# Fitting a nanobody to a helical face of a YlxR domain protein

This site poses a problem of mixed chemistry. Nonpolar side chains lie among charged and polar groups, so a binder has to cover greasy surface without burying charges that have no partner. The target is a YlxR domain-containing protein from Bradymonadales, and the binder is a nanobody (VHH).

Target sequence: MYVEGHGLIHDLRRKAPGRGVWVHSDPNCLTAAVERGGFHRSLKQRLELPTAEALIAQVHAGARRRLEEALQVAMRARATFLGQTFVKEAMRQDTVAALIIASDAGESTRMKFASNAQRKGITVIDLWTGAELGQWARGEAFVSVVGICAGPQAERFLQHWKRLEAHIATPKT

Starting nanobody: QVQLQESGGGLVQPGGSLRLSCAASGTNARLNAMGWYRQAPGKERELVASINSDGRTKYAESVEGRFTISRDNVKNTLYLQMNSLKPEDTAMYYCRDLIRLSWGQGTQVTVSS

Predicted starting complex, target first:
């Protein structure tokens, strides 16, 4: 089984960049360094730590990170509508391809925007707080809703969303 | 922010059936891609069934043909119909939001004569 594997080994060094293990993507180079002794304990611990569940969680976290990056790219490209007023109007005009609702948005905001999106068949994502969305958008304190304008950035974002769902752990065969 | 609560577990004889439910509640009760996991005593937690937001399902080989995962997006409720239960199915069963990575509290299923 090939895991998307360069980042996996690197990430397993206990999630701290300073753990002192660099890893080539080439397994032969890694194996030779381990056999020479001074490196082997830390690396063996990493290679022996992952269960199937841990590997799947790491792949999932990476896919979630790529989704976040795609949103930030869309924001920098000015392909987003920010805030309730602009998003509501953009949804009315059918120019929103994906809707982000802050994970901590108030109930009335959630009900209003989620029901409208369901009616229009718009994908809803609610993975990020309003503070995170605000920080990425314009350094604002809080953004409760973001709409991604139909177009290339929305298509890329939705491709990453579909990949995140496809990376859902496959039951053991 | 999303709370998941399982129900429907219990004691059942081999060959019997149970239907588990997982109700999503809270400020963000919309179901994402969802899964049922189980954990038998002394074993690692394992995913037995998943369903994505468009209804596509996947099953562990050990339960395929016997278990059916489904969802009700109006009620925001996930289901696991378990038929032809075996003693090996004895476990704590958990639902999980696979996108938010949140867990339910679990419901015990015991298959014993």
């Amino acid at each position: 089984m090939y895991v998307e594997g360069h980042g996996l080994i690197h990430d397993l060094r206990r999630k701290a960049p300073g753990r002192g293990v660099w890893v080539h993507s080439d397994p032969n180079c890694l194996t030779a360094a381990v056999e020479r002794g001074g490196f082997h304990r830390s690396l063996k611990q990493r290679l022996e730590l992952p269960t199937a569940e841990a590997l799947i969680a790491q792949v999932h976290a990476g896919a979630r990170r790529r989704l976040e990056e795609a949103l930030q790219v869309a924001m920098r490209a000015r392909a987003t509508f920010l805030g309730q007023t602009f998003v509501k109007e953009a949804m009315r005009q059918d120019t929103v391809a994906a809707l982000i609702i802050a994970s901590d948005a108030g109930e009335s905001t959630r009900m209003k925007f989620a029901s409208n999106a369901q009616r229009k068949g718009i994908t809803v994502i609610d993975l990020w707080t309003g503070a995170e969305l605000g920080q990425w958008a314009r350094g604002e304190a809080f953004v409760s809703v973001v709409g991604i304008c139909a177009g290339p950035q929305a298509e890329r974002f939705l491709q990453h969303w579909k990949r995140l769902e496809a990376h859902i752990a496959t039951p053991k065969t | 922010q999303v709370q998941l609560q399982e129900s429907g577990g219990g004691l059942v004889q081999p060959g019997g059936s149970l239907r588990l439910s997982c109700a999503a509640s809270g400020t963000n009760a919309r179901l994402n891609a969802m899964g049922w996991y189980r954990q038998a005593p002394g074993k690692e937690r394992e995913l037995v069934a998943s369903i994505n937001s468009d209804g596509r399902t996947k099953y562990a080989e050990s339960v395929e043909g016997r278990f059916t995962i489904s969802r009700d997006n109006v009620k925001n409720t996930l289901y696991l119909q378990m038929n032809s239960l075996k003693p090996e199915d004895t476990a704590m069963y958990y639902c999980r939001d696979l996108i938010r990575l949140s867990w339910g509290q679990g419901t015990q299923v015991t298959v014993s004569s």

Nothing here has been measured: all structures and effects on binding come from a structure prediction model. Numbering is sequential along each chain, with no antibody scheme applied. Each step modifies, and is compared with, the best design so far, called the reference.

## Step 1: L101W

Leu101 in the binder's CDR3 rests against target His60. With tryptophan here, predicted affinity is higher, and the variant becomes the reference.

Trp101 keeps that contact and also reaches target Ile56, Ala57 and Ile168, while binder Arg96 gains a salt bridge to target Glu53. The broad indole probably covers nonpolar surface that leucine cannot span.

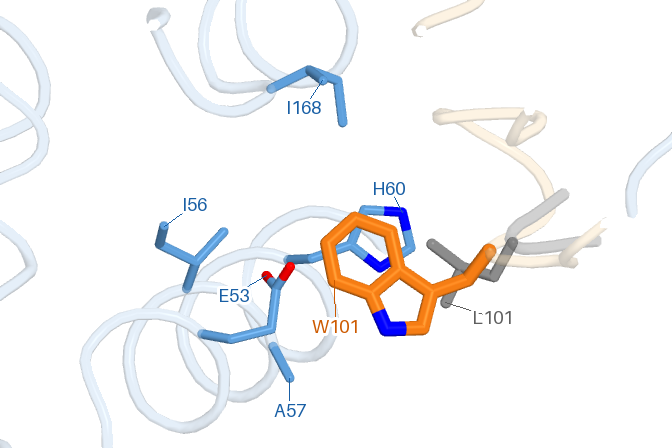
L101W is shown with the old side chain gray, the new one orange, and target residues including Ile56, Ala57, His60 and Ile168 blue. The close-ups each come from a single predicted structure, whose polar contacts are dashed; some don't hold up in repeat predictions, and the text doesn't count them.

## Step 2: S53R+I99L

Ser53 in CDR2 hydrogen bonds to target Glu165. Ile99 in CDR3 sits among target Leu127, Trp161, Leu164 and Glu165, its backbone hydrogen bonded to His60 and Arg64. Predicted binding is greatly reduced.

The model cannot place this variant reliably. Arginine may be too long despite its complementary charge, or leucine may branch in the wrong place; the two effects cannot be separated.

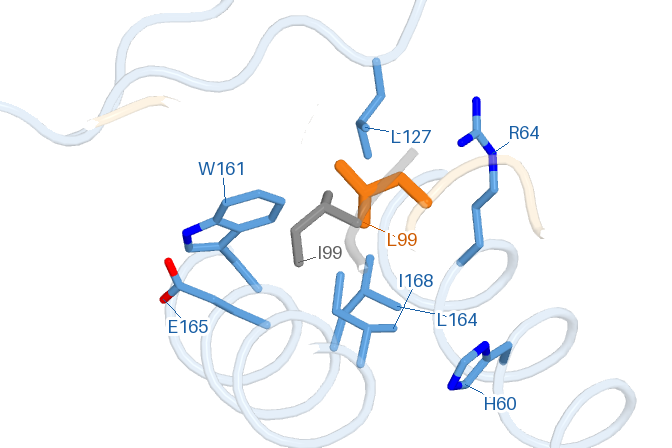
I99L is shown among target Leu127, Trp161, Leu164 and Glu165.

## Step 3: R30V+W101V

Arg30 in CDR1 only grazes target Val124 and Asp126, whereas binder Trp101 covers the patch around target Ile56 and His60. By the model, the double valine variant is less likely to bind.

Its position on the target is uncertain. Losing the indole's reach would fit step 1, although removing Arg30 may also matter.

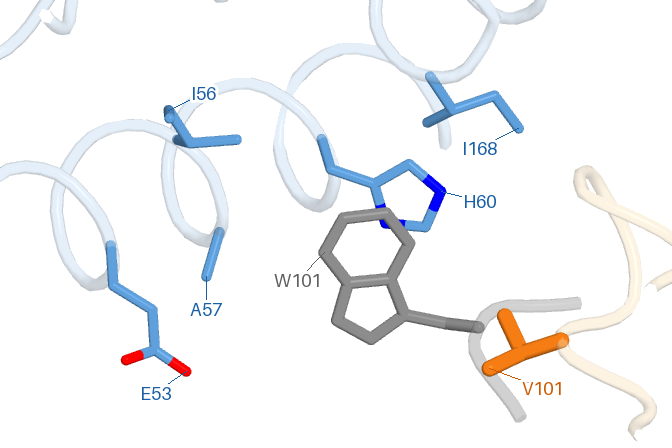
W101V appears beside target Ile56, Ala57, His60 and Ile168.

## Step 4: S53T

This substitution adds a methyl group to binder Ser53, the hydrogen bond partner of target Glu165. Predicted binding is essentially unchanged, and the reference keeps serine.

Thr53 bonds to Glu165 through both side chain and backbone. The retained hydroxyl presumably does much the same job.

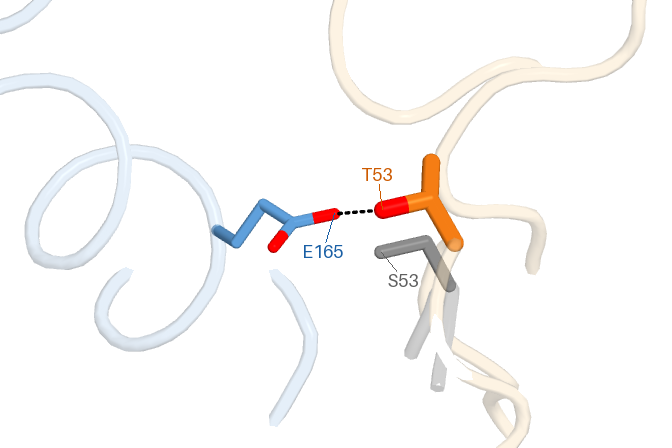
S53T is drawn next to target Glu165.

## Step 5: R100D

Arg100 in CDR3 forms a salt bridge with target Asp126, and aspartate reverses its charge. Predicted affinity is much lower.

No dependable complex emerges. The likely cause is loss of the ion pair, perhaps compounded by repulsion between the carboxylates.

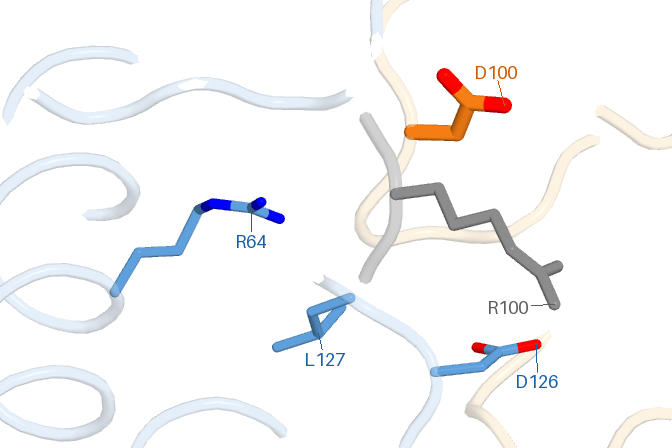
R100D is shown with target Arg64, Asp126 and Leu127.

## Step 6: G26W+T27D+L98V

In CDR1, Gly26 has no lasting contact and Thr27 brushes target Ser103, Glu107 and Arg110. Leu98 in CDR3 lies against target Ile168, with a backbone hydrogen bond to His60. Together the substitutions reduce predicted binding.

The model offers no trustworthy arrangement. Valine may fall short of Ile168, or aspartate may suit its surroundings poorly, but no single substitution can be blamed.

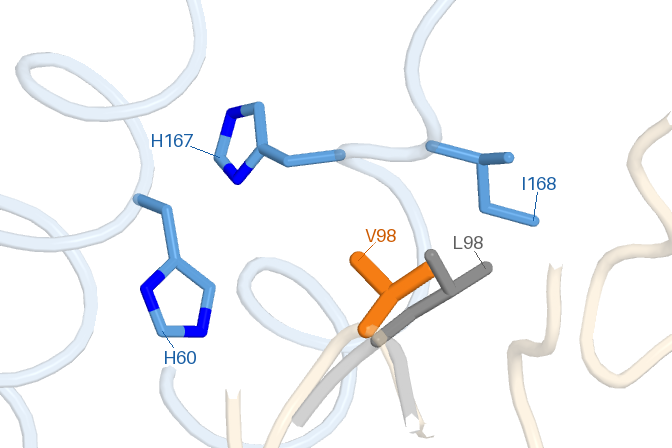
L98V appears with target His60, His167 and Ile168.

## Step 7: I99G

Glycine removes the side chain that binder Ile99 sets among target Leu127, Trp161 and Leu164. The model rates this variant far less likely to bind.

It has no well-defined placement. Glycine probably leaves a hydrophobic pocket empty and may also loosen CDR3.

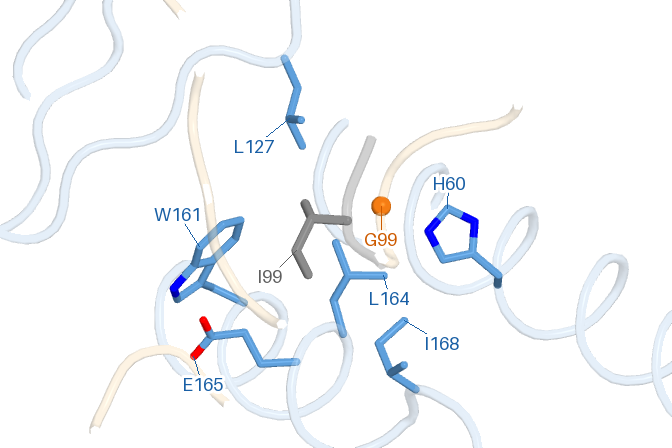
I99G is overlaid on the reference pose, near target Leu127, Trp161 and Leu164.

## Step 8: N28M+A33H+R100H

In CDR1, Asn28 contacts target Arg110 and hydrogen bonds to Asp126, while Ala33 touches target Glu165. Binder Arg100 supplies the salt bridge to Asp126. Predicted affinity falls sharply.

There is no reliable structure to inspect. Replacing two polar partners of Asp126 is a plausible cause, as is crowding by His33.

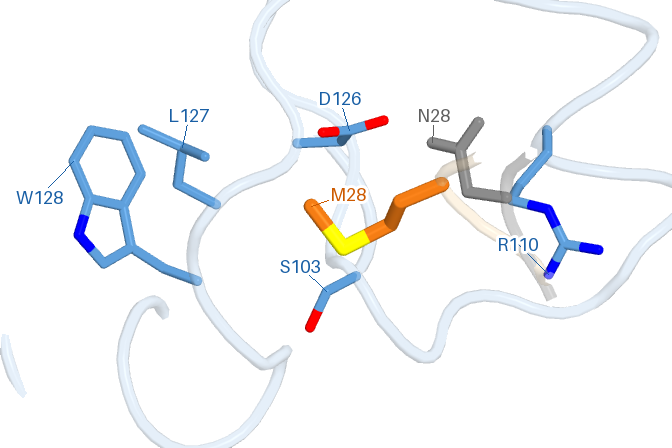
N28M is superimposed on the reference pose, with target Ser103, Arg110 and Asp126.

## Step 9: R100Y

Tyrosine puts a neutral aromatic ring where binder Arg100 pairs with target Asp126. Predicted binding is strongly reduced.

The model does not settle on a complex. Since both aspartate and tyrosine fare badly, the missing positive charge seems a better explanation than repulsion alone.

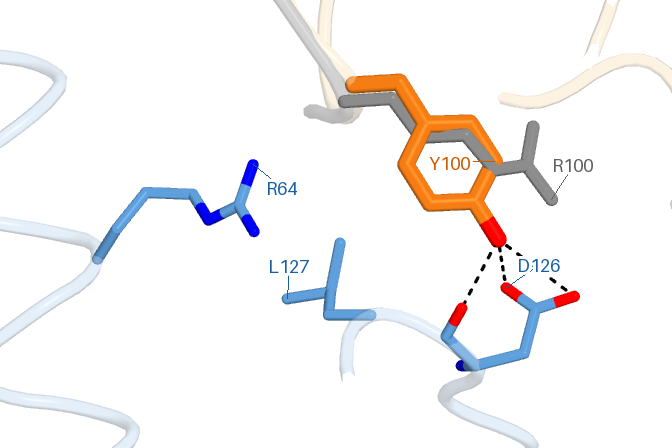
R100Y is drawn beside target Arg64, Asp126 and Leu127.

## Step 10: A33I+L98N+R100M

Binder Ala33, Leu98 and Arg100 meet target Glu165, Ile168 and Asp126, respectively. Replacing all three gives much lower predicted affinity.

The binding geometry is unresolved. Each substitution has a possible cost: isoleucine adds bulk, asparagine makes a nonpolar contact polar, and methionine cannot form a salt bridge.

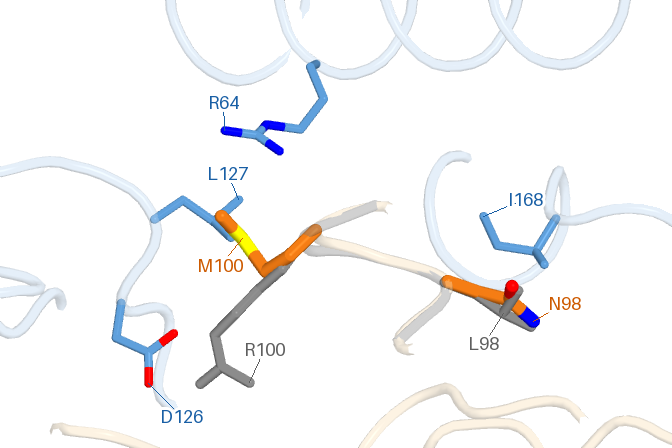
R100M and L98N are laid over the reference pose, near target Arg64, Asp126, Leu127 and Ile168.

## Step 11: A33F

Binder Ala33, whose methyl touches target Glu165, gains a phenyl ring. By the model, binding becomes far less likely.

No convincing placement is found. Because this substitution stands alone, it suggests that position 33 has little room for a large side chain, which may also contribute in steps 8 and 10.

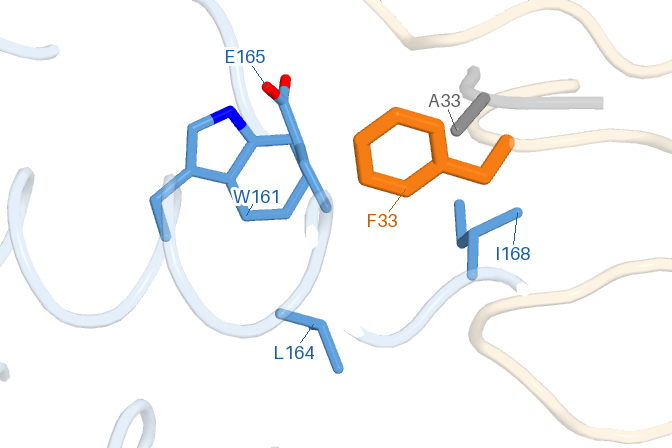
A33F is shown with target Trp161, Leu164, Glu165 and Ile168.

## Step 12: T27F+S53T

Binder Thr27 skims target Ser103, Glu107 and Arg110, and binder Ser53 bonds to target Glu165. Predicted affinity is much higher, and both substitutions enter the reference.

Phe27 lies against target Arg110, Met111 and Ala114, and Thr53 hydrogen bonds to the Glu165 backbone. The nanobody shifts, adding hydrogen bonds from its Tyr37 to target Glu53 and from its Asn52 to the target Ala166 backbone. Binder Leu47 and Lys58 lose their packing with target Pro171, as does binder Asn28 with Arg110.

S53T alone makes little difference, so Phe27 is the probable driver, presumably by burying its ring against the helix.

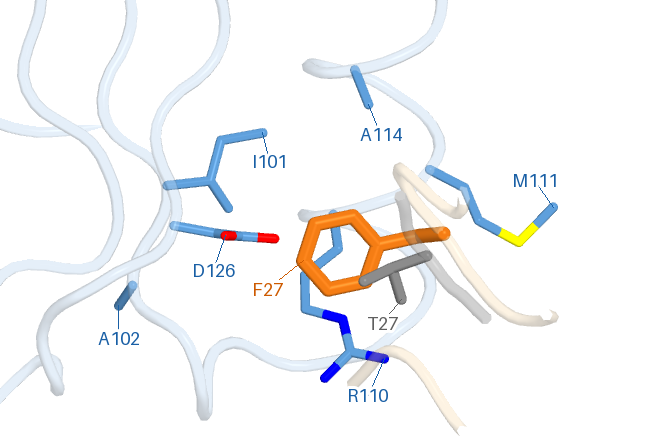
T27F is shown near target Arg110, Met111 and Ala114, with the previous binder overlaid on the new pose.

## Step 13: G26M+T57H+K58I

Binder Gly26 makes no persistent contact. In CDR2, Thr57 lightly touches target Thr170, and Lys58 grazes Ala169 and Thr170. Predicted binding is improved, so all three substitutions are carried forward.

Met26 takes over from Phe27 against target Arg110, Ile58 leans on Thr170, and His57 remains marginal. Binder Asn28 switches its hydrogen bond from target Asp126 to Ser115, while binder Ile99 and Arg100 gain packing with target Leu127 and Asp126, respectively. Extra nonpolar contact in two loops may explain the gain, though no substitution is isolated.

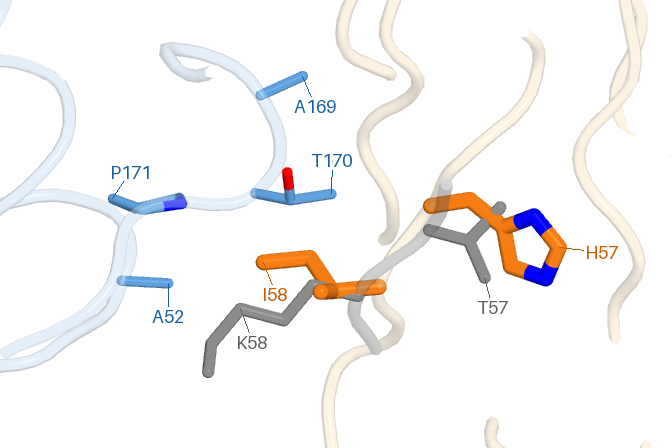
K58I and T57H appear with target Ala169, Thr170 and Pro171.

## Step 14: I99R

Arginine replaces binder Ile99 amid target Leu127, Trp161, Leu164 and Glu165. The result is a far lower predicted affinity.

The model cannot position the nanobody with confidence. Even with Glu165 nearby, the pocket is probably too nonpolar and confined for a long, charged side chain.

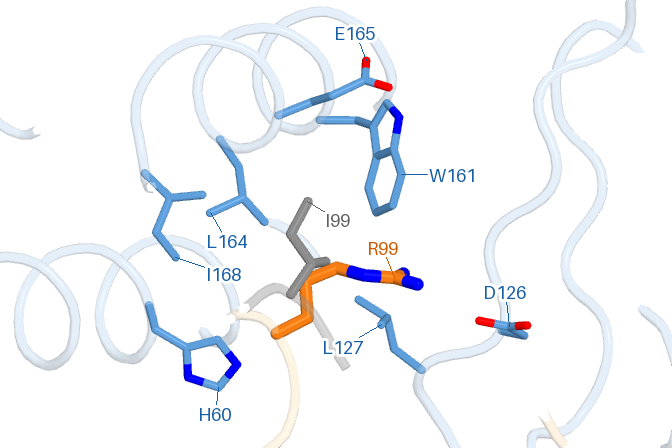
I99R is overlaid on the reference pose, among target Leu127, Trp161, Leu164 and Glu165.

## Step 15: N32S+S50N+I99V

Asn32 in CDR1 brushes target Trp161, Ser50 in CDR2 bonds to the target Ala169 backbone, and binder Ile99 occupies its pocket. This combination is less likely to bind, by the model.

Ser32 grazes target Glu165 and Asn50 preserves the Ala169 bond. Val99 still meets target Trp161 and Leu164, but no longer Leu127 or Glu165. Binder Thr53 gains packing with Glu165, while binder Arg100 loses packing with target Asp126. An underfilled pocket is a reasonable inference, although the other substitutions may contribute.

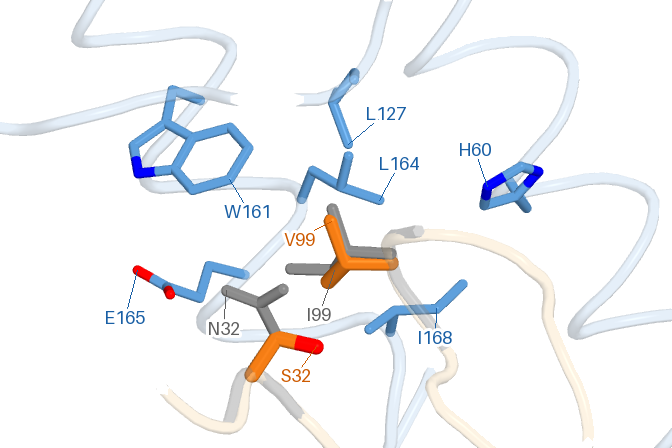
I99V and N32S are drawn with target Leu127, Trp161, Leu164 and Glu165.

## Step 16: N28Y+R56L+I58T

Binder Asn28 hydrogen bonds to target Ser115. In CDR2, Arg56 bonds to target Thr170 and the Ala166 backbone, and Ile58 rests on Thr170. Predicted binding drops steeply.

Tyr28 only skims target Arg110 and Asp126, Leu56 has no stable contact, and Thr58 just reaches target Pro171. The nanobody shifts and picks up other contacts, but its Met26, Phe27 and Asn52 lose their hold on target Arg110, Met111 and Ala166, respectively. The lost hydrogen bonds and packing probably outweigh the replacements.

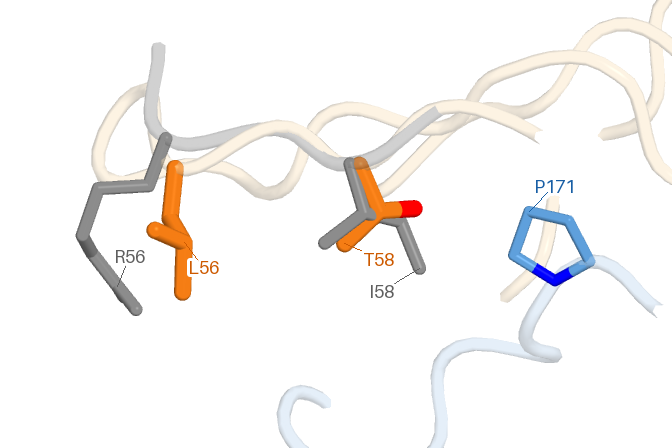
I58T and R56L are shown near target Pro171, with the previous binder overlaid on the new pose.

## Step 17: I99F

Phenylalanine enlarges binder Ile99, which nestles against target Leu127, Trp161 and Leu164, while keeping it nonpolar. Predicted affinity is far lower.

No credible complex results. Hydrophobicity alone appears insufficient, and the rigid ring probably does not fit the pocket.

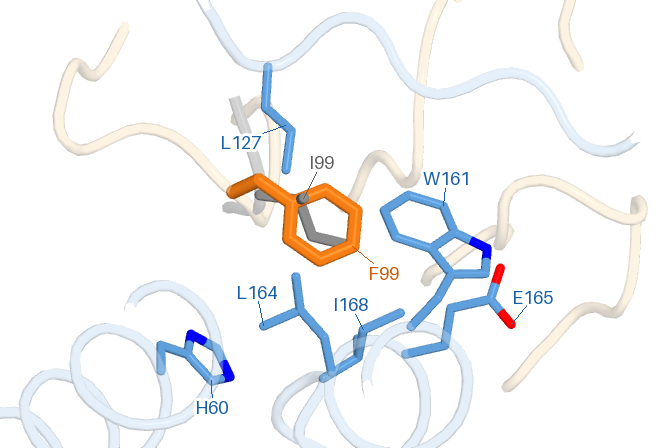
I99F appears among target His60, Leu127, Trp161 and Leu164.

## Step 18: I51V

Ile51 in CDR2, which makes only glancing contact with target Ala169, loses one carbon. Predicted binding stays about the same, and the reference keeps isoleucine.

Val51 is similarly peripheral, which may explain the tolerance. The hydrogen bond from binder Asn28 to target Ser115 disappears at no evident cost.

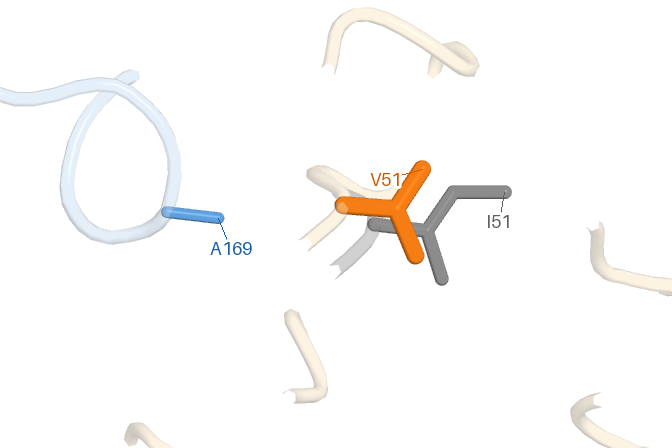
I51V is shown beside target Ala169.

## The final design and what this target wants

The best design is the one from step 13, carrying G26M+T27F+S53T+T57H+K58I+L101W. Its predicted affinity is much higher than the starting nanobody's, and its interface is modelled with confidence.

Final sequence: QVQLQESGGGLVQPGGSLRLSCAASMFNARLNAMGWYRQAPGKERELVASINTDGRHIYAESVEGRFTISRDNVKNTLYLQMNSLKPEDTAMYYCRDLIRWSWGQGTQVTVSS

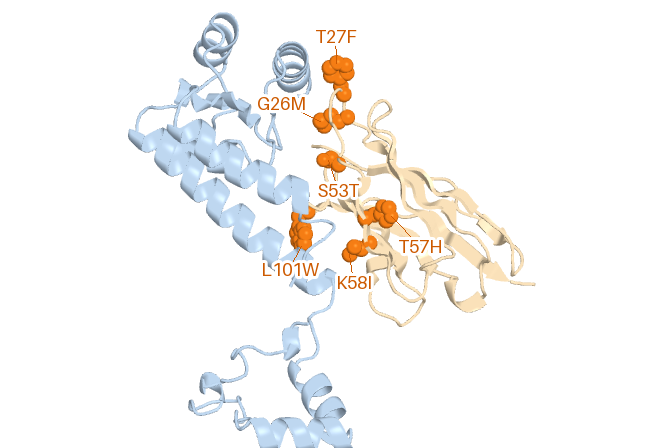
The whole final complex is shown with the target pale blue, the binder pale orange, and side chains that differ from the start as orange spheres.

The predictions favor a binder anchored by CDR3. Ile99 fits among target Leu127, Trp161 and Leu164, Arg100 offers a positive charge to target Asp126, and Trp101 spreads a large ring over target Ile56, Ala57 and His60. Binder Leu98 adds nonpolar contact beside them.

Around that core, they favor an aromatic residue at binder position 27, against target Met111, and the combination of Met26, His57 and Ile58. Polar CDR2 residues Ser50, Asn52 and Arg56 supply hydrogen bonds along the target stretch from Ala166 to Thr170, and either serine or threonine serves at binder position 53.

On the binder, the predictions argue against a bulky ring at position 33, losing the positive charge at 100, and putting glycine, arginine or phenylalanine at 99. Smaller residues at 98 or 101, leucine or valine at 99, and leucine at 56 also look unfavorable, though that evidence comes only from combined substitutions.